An exposed phenylalanine on a helix of the regulatory protein RecX lay at the heart of the binding site, amid many arginines and lysines. A 74-residue minibinder met this surface with its second helix, an acidic loop and side chains from two later helices. All structures and binding effects described here were inferred by computation, and none was observed experimentally.

RecX target: MILQKPFPGKEIALQKLQRYCAFQERCHQEVRQKLYELSVYGDLQEEIVAELISENFLNEERFARTYARGKFRTRSWGRIRIQQELKQRKVSEYCIRKGMEEIEEEEYLKALQKIIAKKQAELAGEEEFAARQKTAQYAMRKGFESELIWAILRE

Starting binder: QDEDENADFSTRRGRRIKARGLRRLRAARRRAQRANPEDFYEDEEDDPDNPAVVRKFFAKNPELAKFAKYFFLN

Computed backbone of the complex, before any changes:
């Protein structure tokens, strides 16, 4: 349930959104939800979003790049999961593609190999077939492509 | 016409000065995050209208403290 506050007036709403965006990179969905919570709807919402974009407080490509880089490096998420999360946030296909540029292919494969090796070591006492299946499931849950996972596990 | 530089942030000119400071904070934040990905801030539900949230943020990012005045001054 989202609690709503009384409409504070356009200038105060704009200042609140400027702080909201300066605190952390935001996507359009987050900004619109924050505006909704301030009882800002319709044409006024669009006007404030446009002002935030024009003043470079809000940039969805910048959000996607920051998100993809951050989730890959700090949570070891694979591309499938990062793209799914960005799609859930209504980030455009163009901006998602730009965000994925932050993940270099060689670095990506090394991260996957490391995740697989670590998980296999954790499962060293288990039957080989079961351990490989659990490792694959783990890597797929992190969002890595099944083709890449099984290419590594075949060896 | 622009208002003076000693802006009360409740005025039109003061609001523009605050906005510029906030944009500078954002640019500095982007630079810091690229240099140290471990500083990626992930809590999407944090609301900077909450002073505790802002205090936690600057505690984790002390190099950004010089920008705090643009963030807290309403």
């Amino acid at each position: 349930m989202i609690l709503q506050k009384p409409f504070p007036g356009k200038e105060i709403a704009l200042q609140k959104l400027q702080r909201y965006c300066a605190f952390q990179e935001r996507c359009h969905q987050e900004v619109r939800q924050k505006l909704y919570e301030l009882s800002v709807y319709g044409d006024l919402q669009e006007e404030i979003v446009a002002e935030l974009i024009s003043e470079n407080f809000l940039n969805e490509e910048r959000f996607a790049r920051t998100y993809a880089r951050g989730k890959f490096r700090t949570r070891s998420w694979g591309r499938i999961r990062i793209q799914q999360e960005l799609k859930q946030r209504k980030v455009s296909e163009y901006c998602i593609r730009k965000g994925m540029e932050e993940i270099e292919e060689e670095e990506y494969l090394k991260a996957l190999q490391k995740i697989i090796a670590k998980k296999q070591a954790e499962l060293a006492g288990e039957e080989e077939f079961a351990a490989r299946q659990k490792t694959a499931q783990y890597a797929m849950r992190k969002g890595f492509e099944s083709e890449l996972i099984w290419a590594i596990l075949r060896e | 016409q622009d208002e003076d530089e000693n802006a009360d942030f409740s005025t039109r000119r003061g609001r523009r000065i605050k906005a510029r400071g906030l944009r500078r904070l954002r640019a500095a934040r982007r630079r810091a995050q690229r240099a140290n990905p471990e500083d990626f801030y992930e809590d999407e539900e944090d609301d900077p209208d909450n002073p505790a949230v802002v205090r936690k943020f600057f505690a984790k990012n002390p190099e950004l403290a010089k920008f705090a005045k643009y963030f807290f001054l309403n």

Each variant made one substitution in the reference, the best binder up to that point. Target residues are marked as belonging to RecX, and all others are the binder's.

The first variant changed arginine 23 to tyrosine in the second helix, where the arginine formed a salt bridge with RecX Glu55 and lay against RecX Phe57. It was predicted to bind less tightly than the starting design. The tyrosine only grazed these residues, suggesting that its ring could not make up for the lost charge pair and packing.

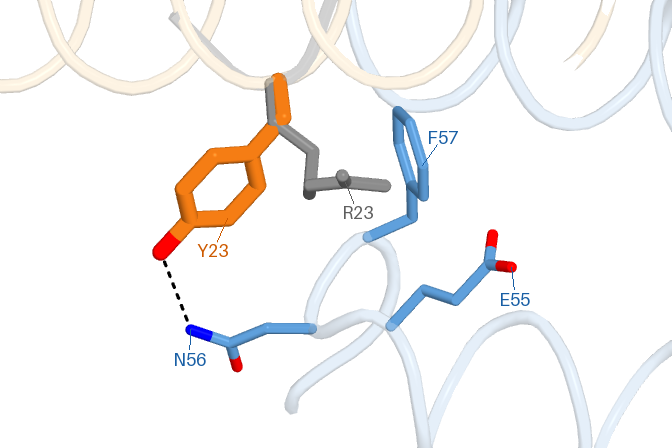
Arginine 23 (gray) to tyrosine (orange), with RecX Glu55, Asn56 and Phe57 in blue. Dashes in these pictures mark polar contacts in a single prediction; the text goes by what most predictions agree on, which may be fewer bonds.

The substitution of aspartate 47 to serine altered a loop residue paired with RecX Lys34. Predicted affinity went down. Serine made little contact, and Glu42 also lost its salt bridge to RecX Lys71. A negative charge probably helped hold this part of the loop on the basic surface.

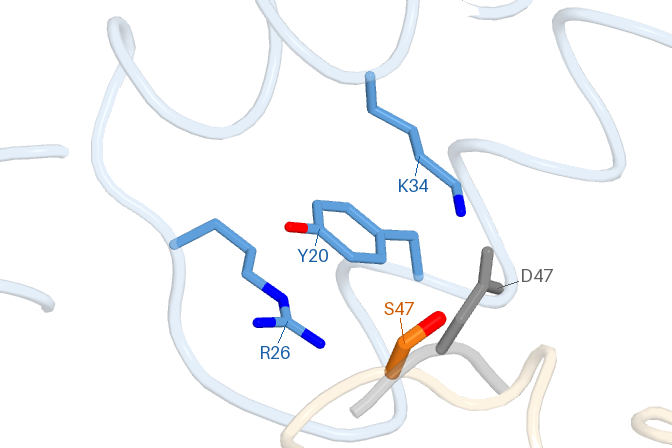
Aspartate 47 to serine, with RecX Tyr20, Arg26 and Lys34.

Next door, aspartate 46 to serine replaced a residue that only brushed RecX Tyr20, Phe23 and Arg26. The computed consequence was stronger binding, and this variant became the reference. Serine hydrogen-bonded to RecX Arg26 through both backbone and side chain, so a small hydroxyl group seemed to fit where the carboxylate had found no firm partner.

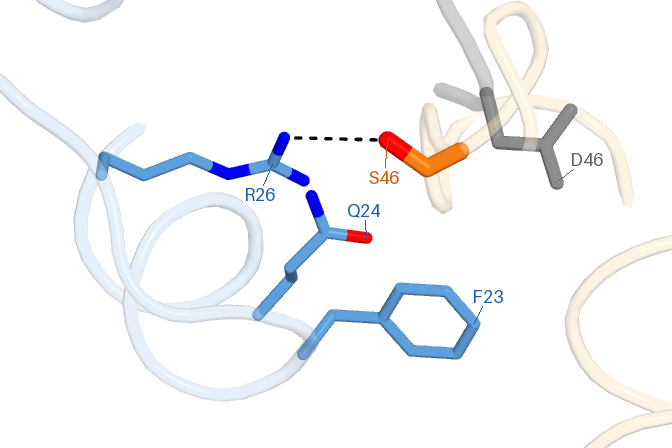
Aspartate 46 to serine, with RecX Phe23, Gln24 and Arg26.

In the third helix, phenylalanine 57 to alanine removed a ring resting on the central RecX Phe23. Relative to the reference, the modelled variant probably bound about as well, and it was not kept. Alanine still touched RecX Phe23, which suggested that the large ring was dispensable.

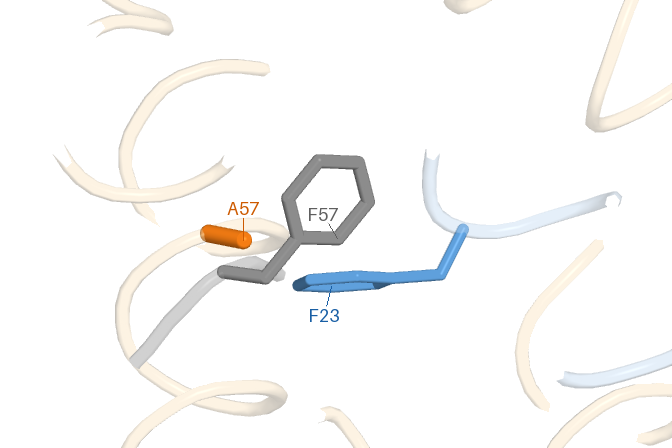
Phenylalanine 57 to alanine, with RecX Phe23.

Arginine 26 to tryptophan changed a second-helix residue that paired with RecX Glu25, hydrogen-bonded to the backbone of RecX Asn56 and touched RecX Ala22, Phe57 and Arg62. Predicted binding fell sharply. Tryptophan merely leaned on RecX Asn56 and Arg62; its rigid ring apparently could not reproduce the polar links of a long, flexible arginine.

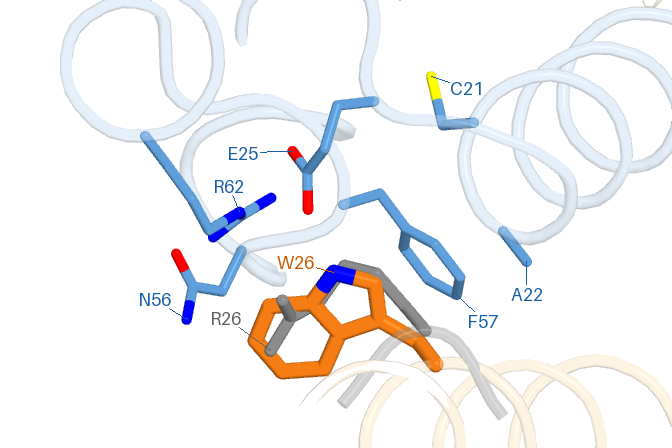
Arginine 26 to tryptophan, with RecX Ala22, Glu25, Asn56, Phe57 and Arg62.

Leucine 25 to isoleucine reshaped the adjacent side chain, which scarcely reached RecX Ala22. Judged against the reference, the variant's computed hold was far looser. Isoleucine made the same marginal contact, so the local picture did not explain the drop. Lys18, Arg26 and Arg29 each lost some packing, perhaps because branching near the backbone disturbed the helix.

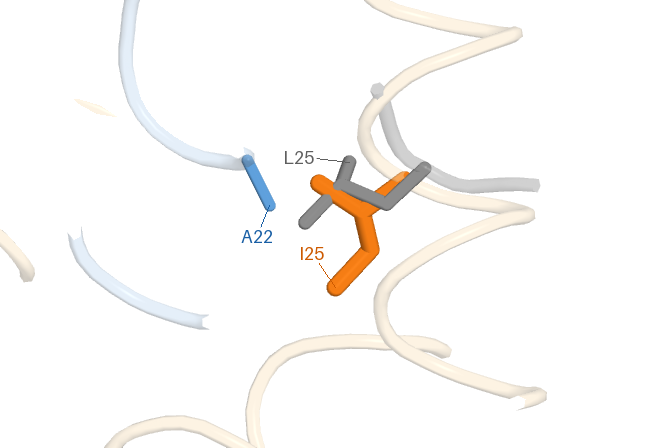
Leucine 25 to isoleucine, with RecX Ala22.

In the loop, aspartate 49 to tyrosine replaced the salt-bridge partner of RecX Lys5, Lys16, Arg19 and Lys34. The complex was predicted to be about as tight as that of the reference, which was retained. Tyrosine settled against RecX Lys16, Arg19, Tyr20 and Lys34 and hydrogen-bonded to the backbone of the first of these. Despite its many partners, the charge appeared inessential.

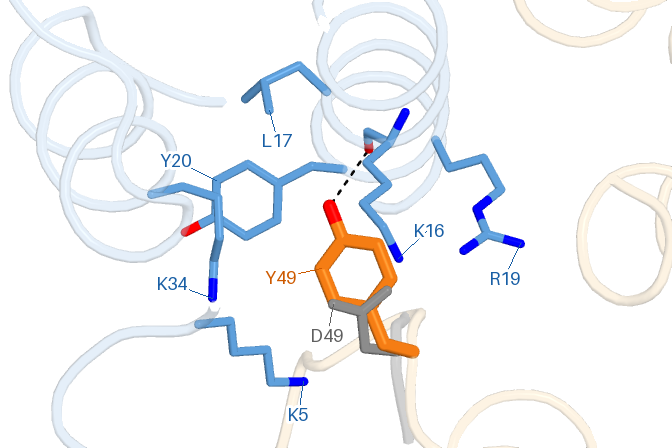
Aspartate 49 to tyrosine, with RecX Lys5, Lys16, Arg19, Tyr20 and Lys34.

Arginine 34 to alanine shortened a second-helix residue that paired with RecX Glu102 and made a backbone hydrogen bond to the like-charged RecX Arg69. Predicted affinity declined. Alanine kept no lasting contact, suggesting that this end of the helix needed a side chain able to reach the target's charged groups.

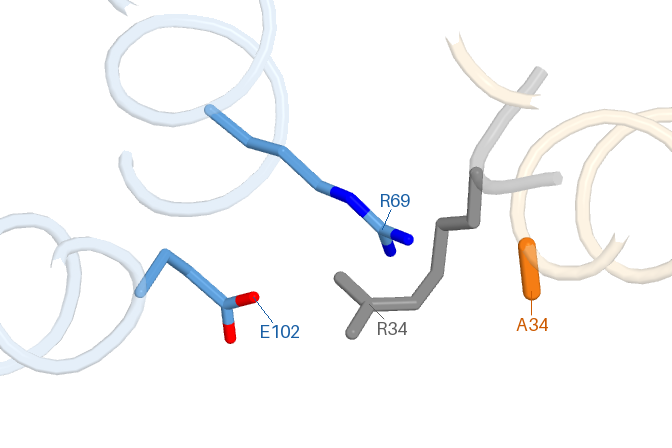
Arginine 34 to alanine, with RecX Arg69 and Glu102.

Earlier in that helix, alanine 19 to tyrosine enlarged a residue touching RecX Phe57. The modelled result was preserved binding, and the reference stood. Tyrosine additionally reached RecX Gln18 and Glu55, but Arg23 and Arg26 lost their salt bridges, so gains and losses may have cancelled.

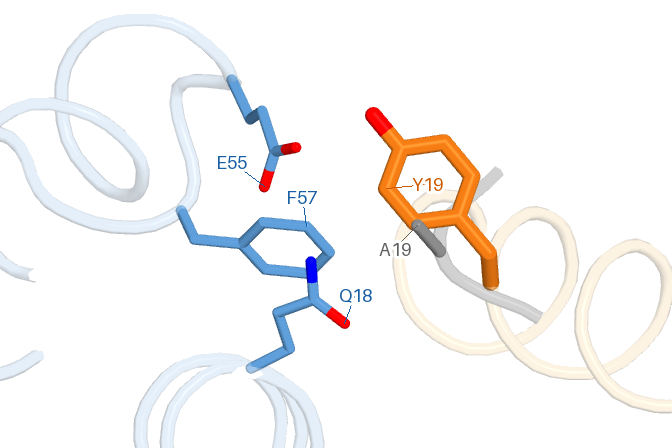
Alanine 19 to tyrosine, with RecX Gln18, Glu55 and Phe57.

Proline 48 to aspartate changed a loop residue that sat against RecX Tyr20 and Phe23, its backbone hydrogen-bonded to RecX Arg19. Relative to the reference, the variant was expected to bind far worse. Aspartate still touched both rings and gained a salt bridge to RecX Arg19, but the backbone bond disappeared. Proline's rigidity and nonpolar surface probably mattered more than an added charge.

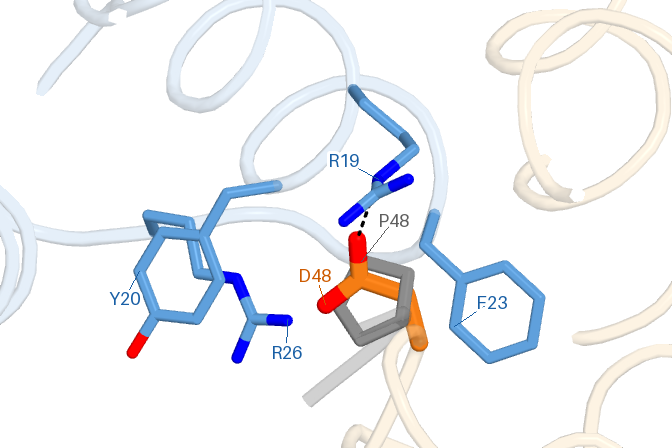
Proline 48 to aspartate, with RecX Arg19, Tyr20, Phe23 and Arg26.

Leucine 25 to phenylalanine revisited the helix position that lay just within reach of RecX Ala22. Computed binding went up, and the substitution was carried forward. The ring packed against both RecX Ala22 and Phe23, plausibly covering a nonpolar patch that neither leucine nor isoleucine had filled.

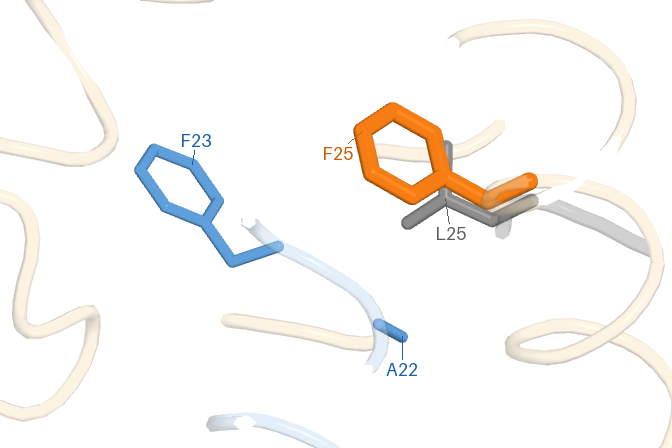
Leucine 25 to phenylalanine, with RecX Ala22 and Phe23.

Tyrosine 41 to aspartate replaced a loop residue that lay along RecX Thr74 and Arg75 and hydrogen-bonded to the latter. The variant's predicted hold on the target was firmer, making it the new reference. Aspartate formed a salt bridge with RecX Arg75, while Glu42 and Ser46 gained contacts with RecX Gln24. Charge pairing seemed to suit this basic spot better than aromatic packing.

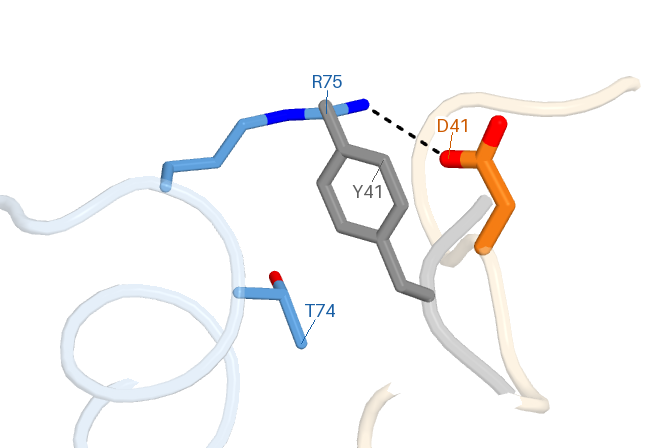
Tyrosine 41 to aspartate, with RecX Thr74 and Arg75.

Aspartate 49 to glutamine neutralized the loop residue then bridging RecX Lys16, Arg19 and Lys34. The variant was predicted to bind about as tightly as the reference and was not adopted. Glutamine only skimmed RecX Lys5 and Lys16. The salt bridges may have contributed little overall, as is common for charge pairs exposed to water.

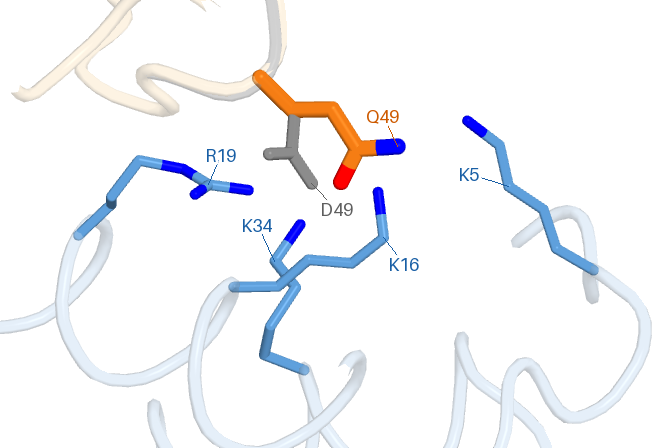
Aspartate 49 to glutamine, with RecX Lys5, Lys16, Arg19 and Lys34.

Alanine 19 to tryptophan put a bulky ring where a methyl group had met RecX Phe57. Predicted affinity stayed about the same, leaving the reference in place. Tryptophan kept that contact and hydrogen-bonded to RecX Glu55, which lost its salt bridge with Arg23. As with tyrosine, one interaction apparently displaced another.

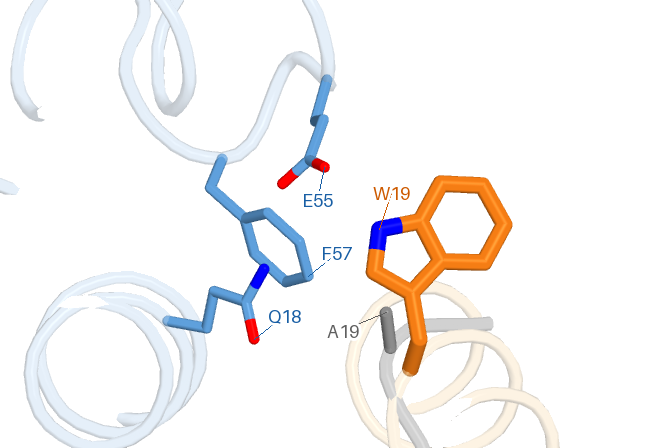
Alanine 19 to tryptophan, with RecX Gln18, Glu55 and Phe57.

Arginine 30 to glutamine removed a positive charge from a second-helix residue lying against RecX Arg62. In the computed comparison binding was preserved, and the reference was unchanged. Glutamine made the same contact, which therefore seemed not to depend on charge.

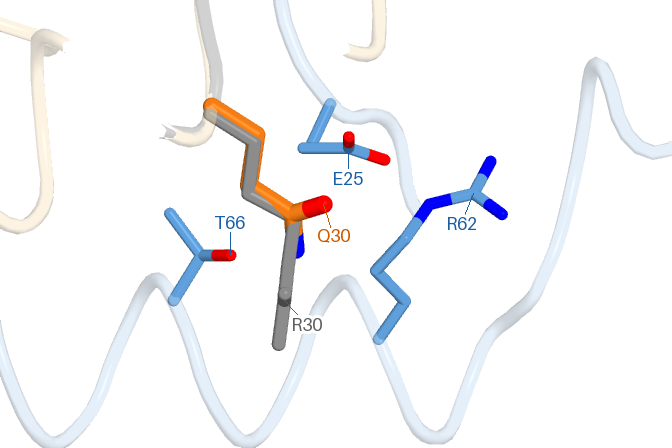
Arginine 30 to glutamine, with RecX Glu25, Arg62 and Thr66.

In the fourth helix, phenylalanine 71 to isoleucine altered a residue touching RecX Arg19 and Phe23. The modelled variant probably bound much like the reference and was set aside. Isoleucine retained the contact with RecX Phe23 and made a backbone hydrogen bond to RecX Arg19, so an aliphatic side chain appeared sufficient.

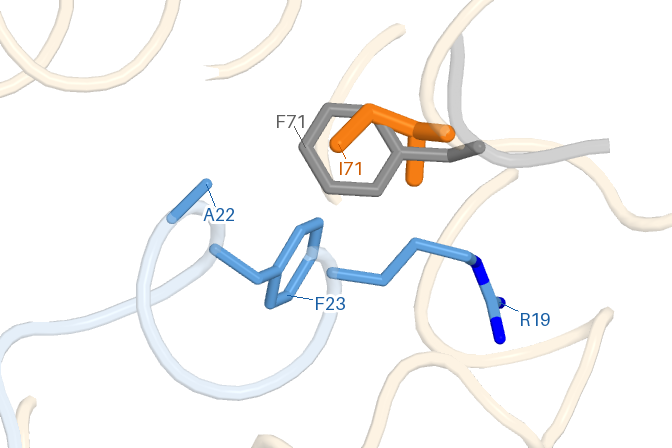
Phenylalanine 71 to isoleucine, with RecX Arg19, Ala22 and Phe23.

Leucine 22 to arginine introduced a charge where the second helix nestled among RecX Gln18, Arg19, Ala22 and Phe57. Predicted binding stayed put, as did the reference. Arginine hydrogen-bonded to RecX Gln15 and Gln18, gains possibly offset by losing contact with RecX Ala22 and approaching the positive RecX Arg19.

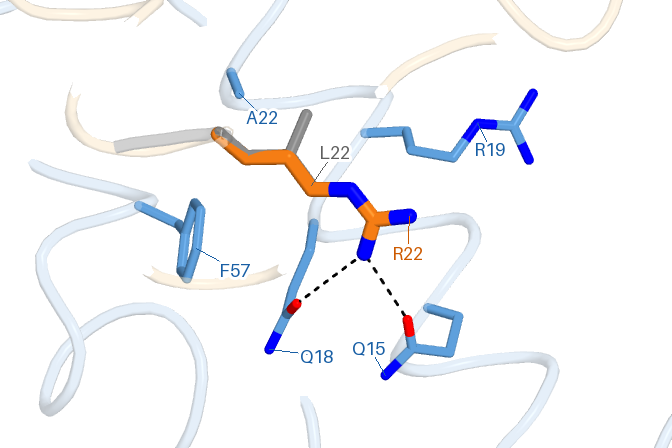
Leucine 22 to arginine, with RecX Gln15, Gln18, Arg19, Ala22 and Phe57.

Glutamate 38 to asparagine changed a loop residue in faint contact with RecX Thr74. The computed hold was neither firmer nor looser, and glutamate was retained. Asparagine only brushed RecX Arg73 and Thr74, consistent with a peripheral position.

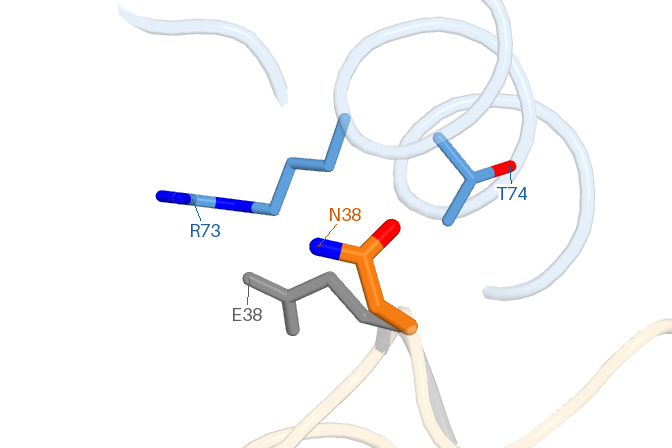
Glutamate 38 to asparagine, with RecX Arg73 and Thr74.

Arginine 34 to glutamate reversed the charge of the residue that paired with RecX Glu102 and lay beside RecX Arg69. The complex was predicted to be about as tight as before, so the reference was kept. Glutamate formed salt bridges with RecX Arg69 and Arg73 instead. This mixed patch seemed to offer a partner to either charge, whereas alanine had found none.

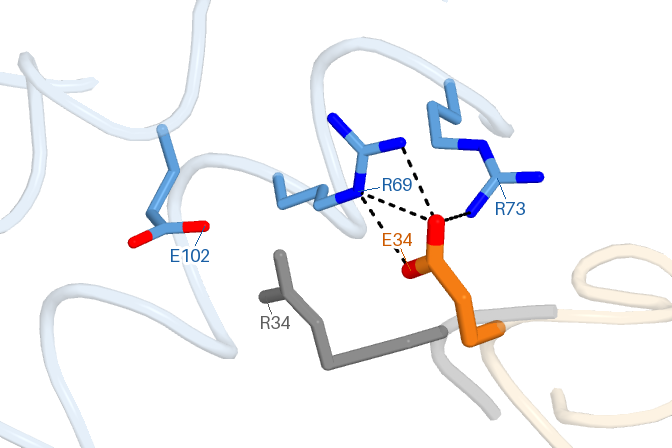
Arginine 34 to glutamate, with RecX Arg69, Arg73 and Glu102.

The best design combined aspartate 46 to serine, leucine 25 to phenylalanine and tyrosine 41 to aspartate. It was predicted to bind far better than the start, with a confidently modelled interface.

Best binder: QDEDENADFSTRRGRRIKARGLRRFRAARRRAQRANPEDFDEDEESDPDNPAVVRKFFAKNPELAKFAKYFFLN

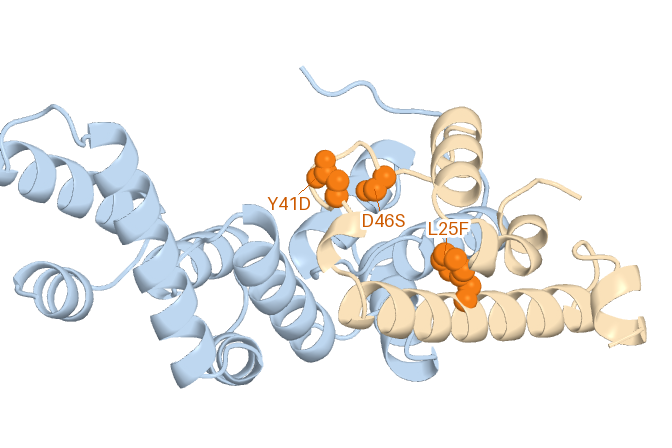
The final complex, with RecX in pale blue, the binder in pale orange and the substituted Phe25, Asp41 and Ser46 side chains as orange spheres.

Overall, the predictions favored nonpolar cover around RecX Phe23, supplied by an aromatic ring at binder position 25 and proline at 48. Along the second helix they favored arginines at 23 and 26 and a long side chain of either charge at 34. In the loop they favored aspartates at 41 and 47, facing RecX Arg75 and Lys34, and a small hydrogen-bonding residue at 46. Positions 19, 22, 30, 38, 49, 57 and 71 tolerated the substitutions tried without predicted gain. The changes to avoid were tyrosine at 23, alanine at 34, serine at 47 and, above all, isoleucine at 25, tryptophan at 26 and aspartate at 48. Even on this basic surface, the predictions rewarded negative charge only at particular positions.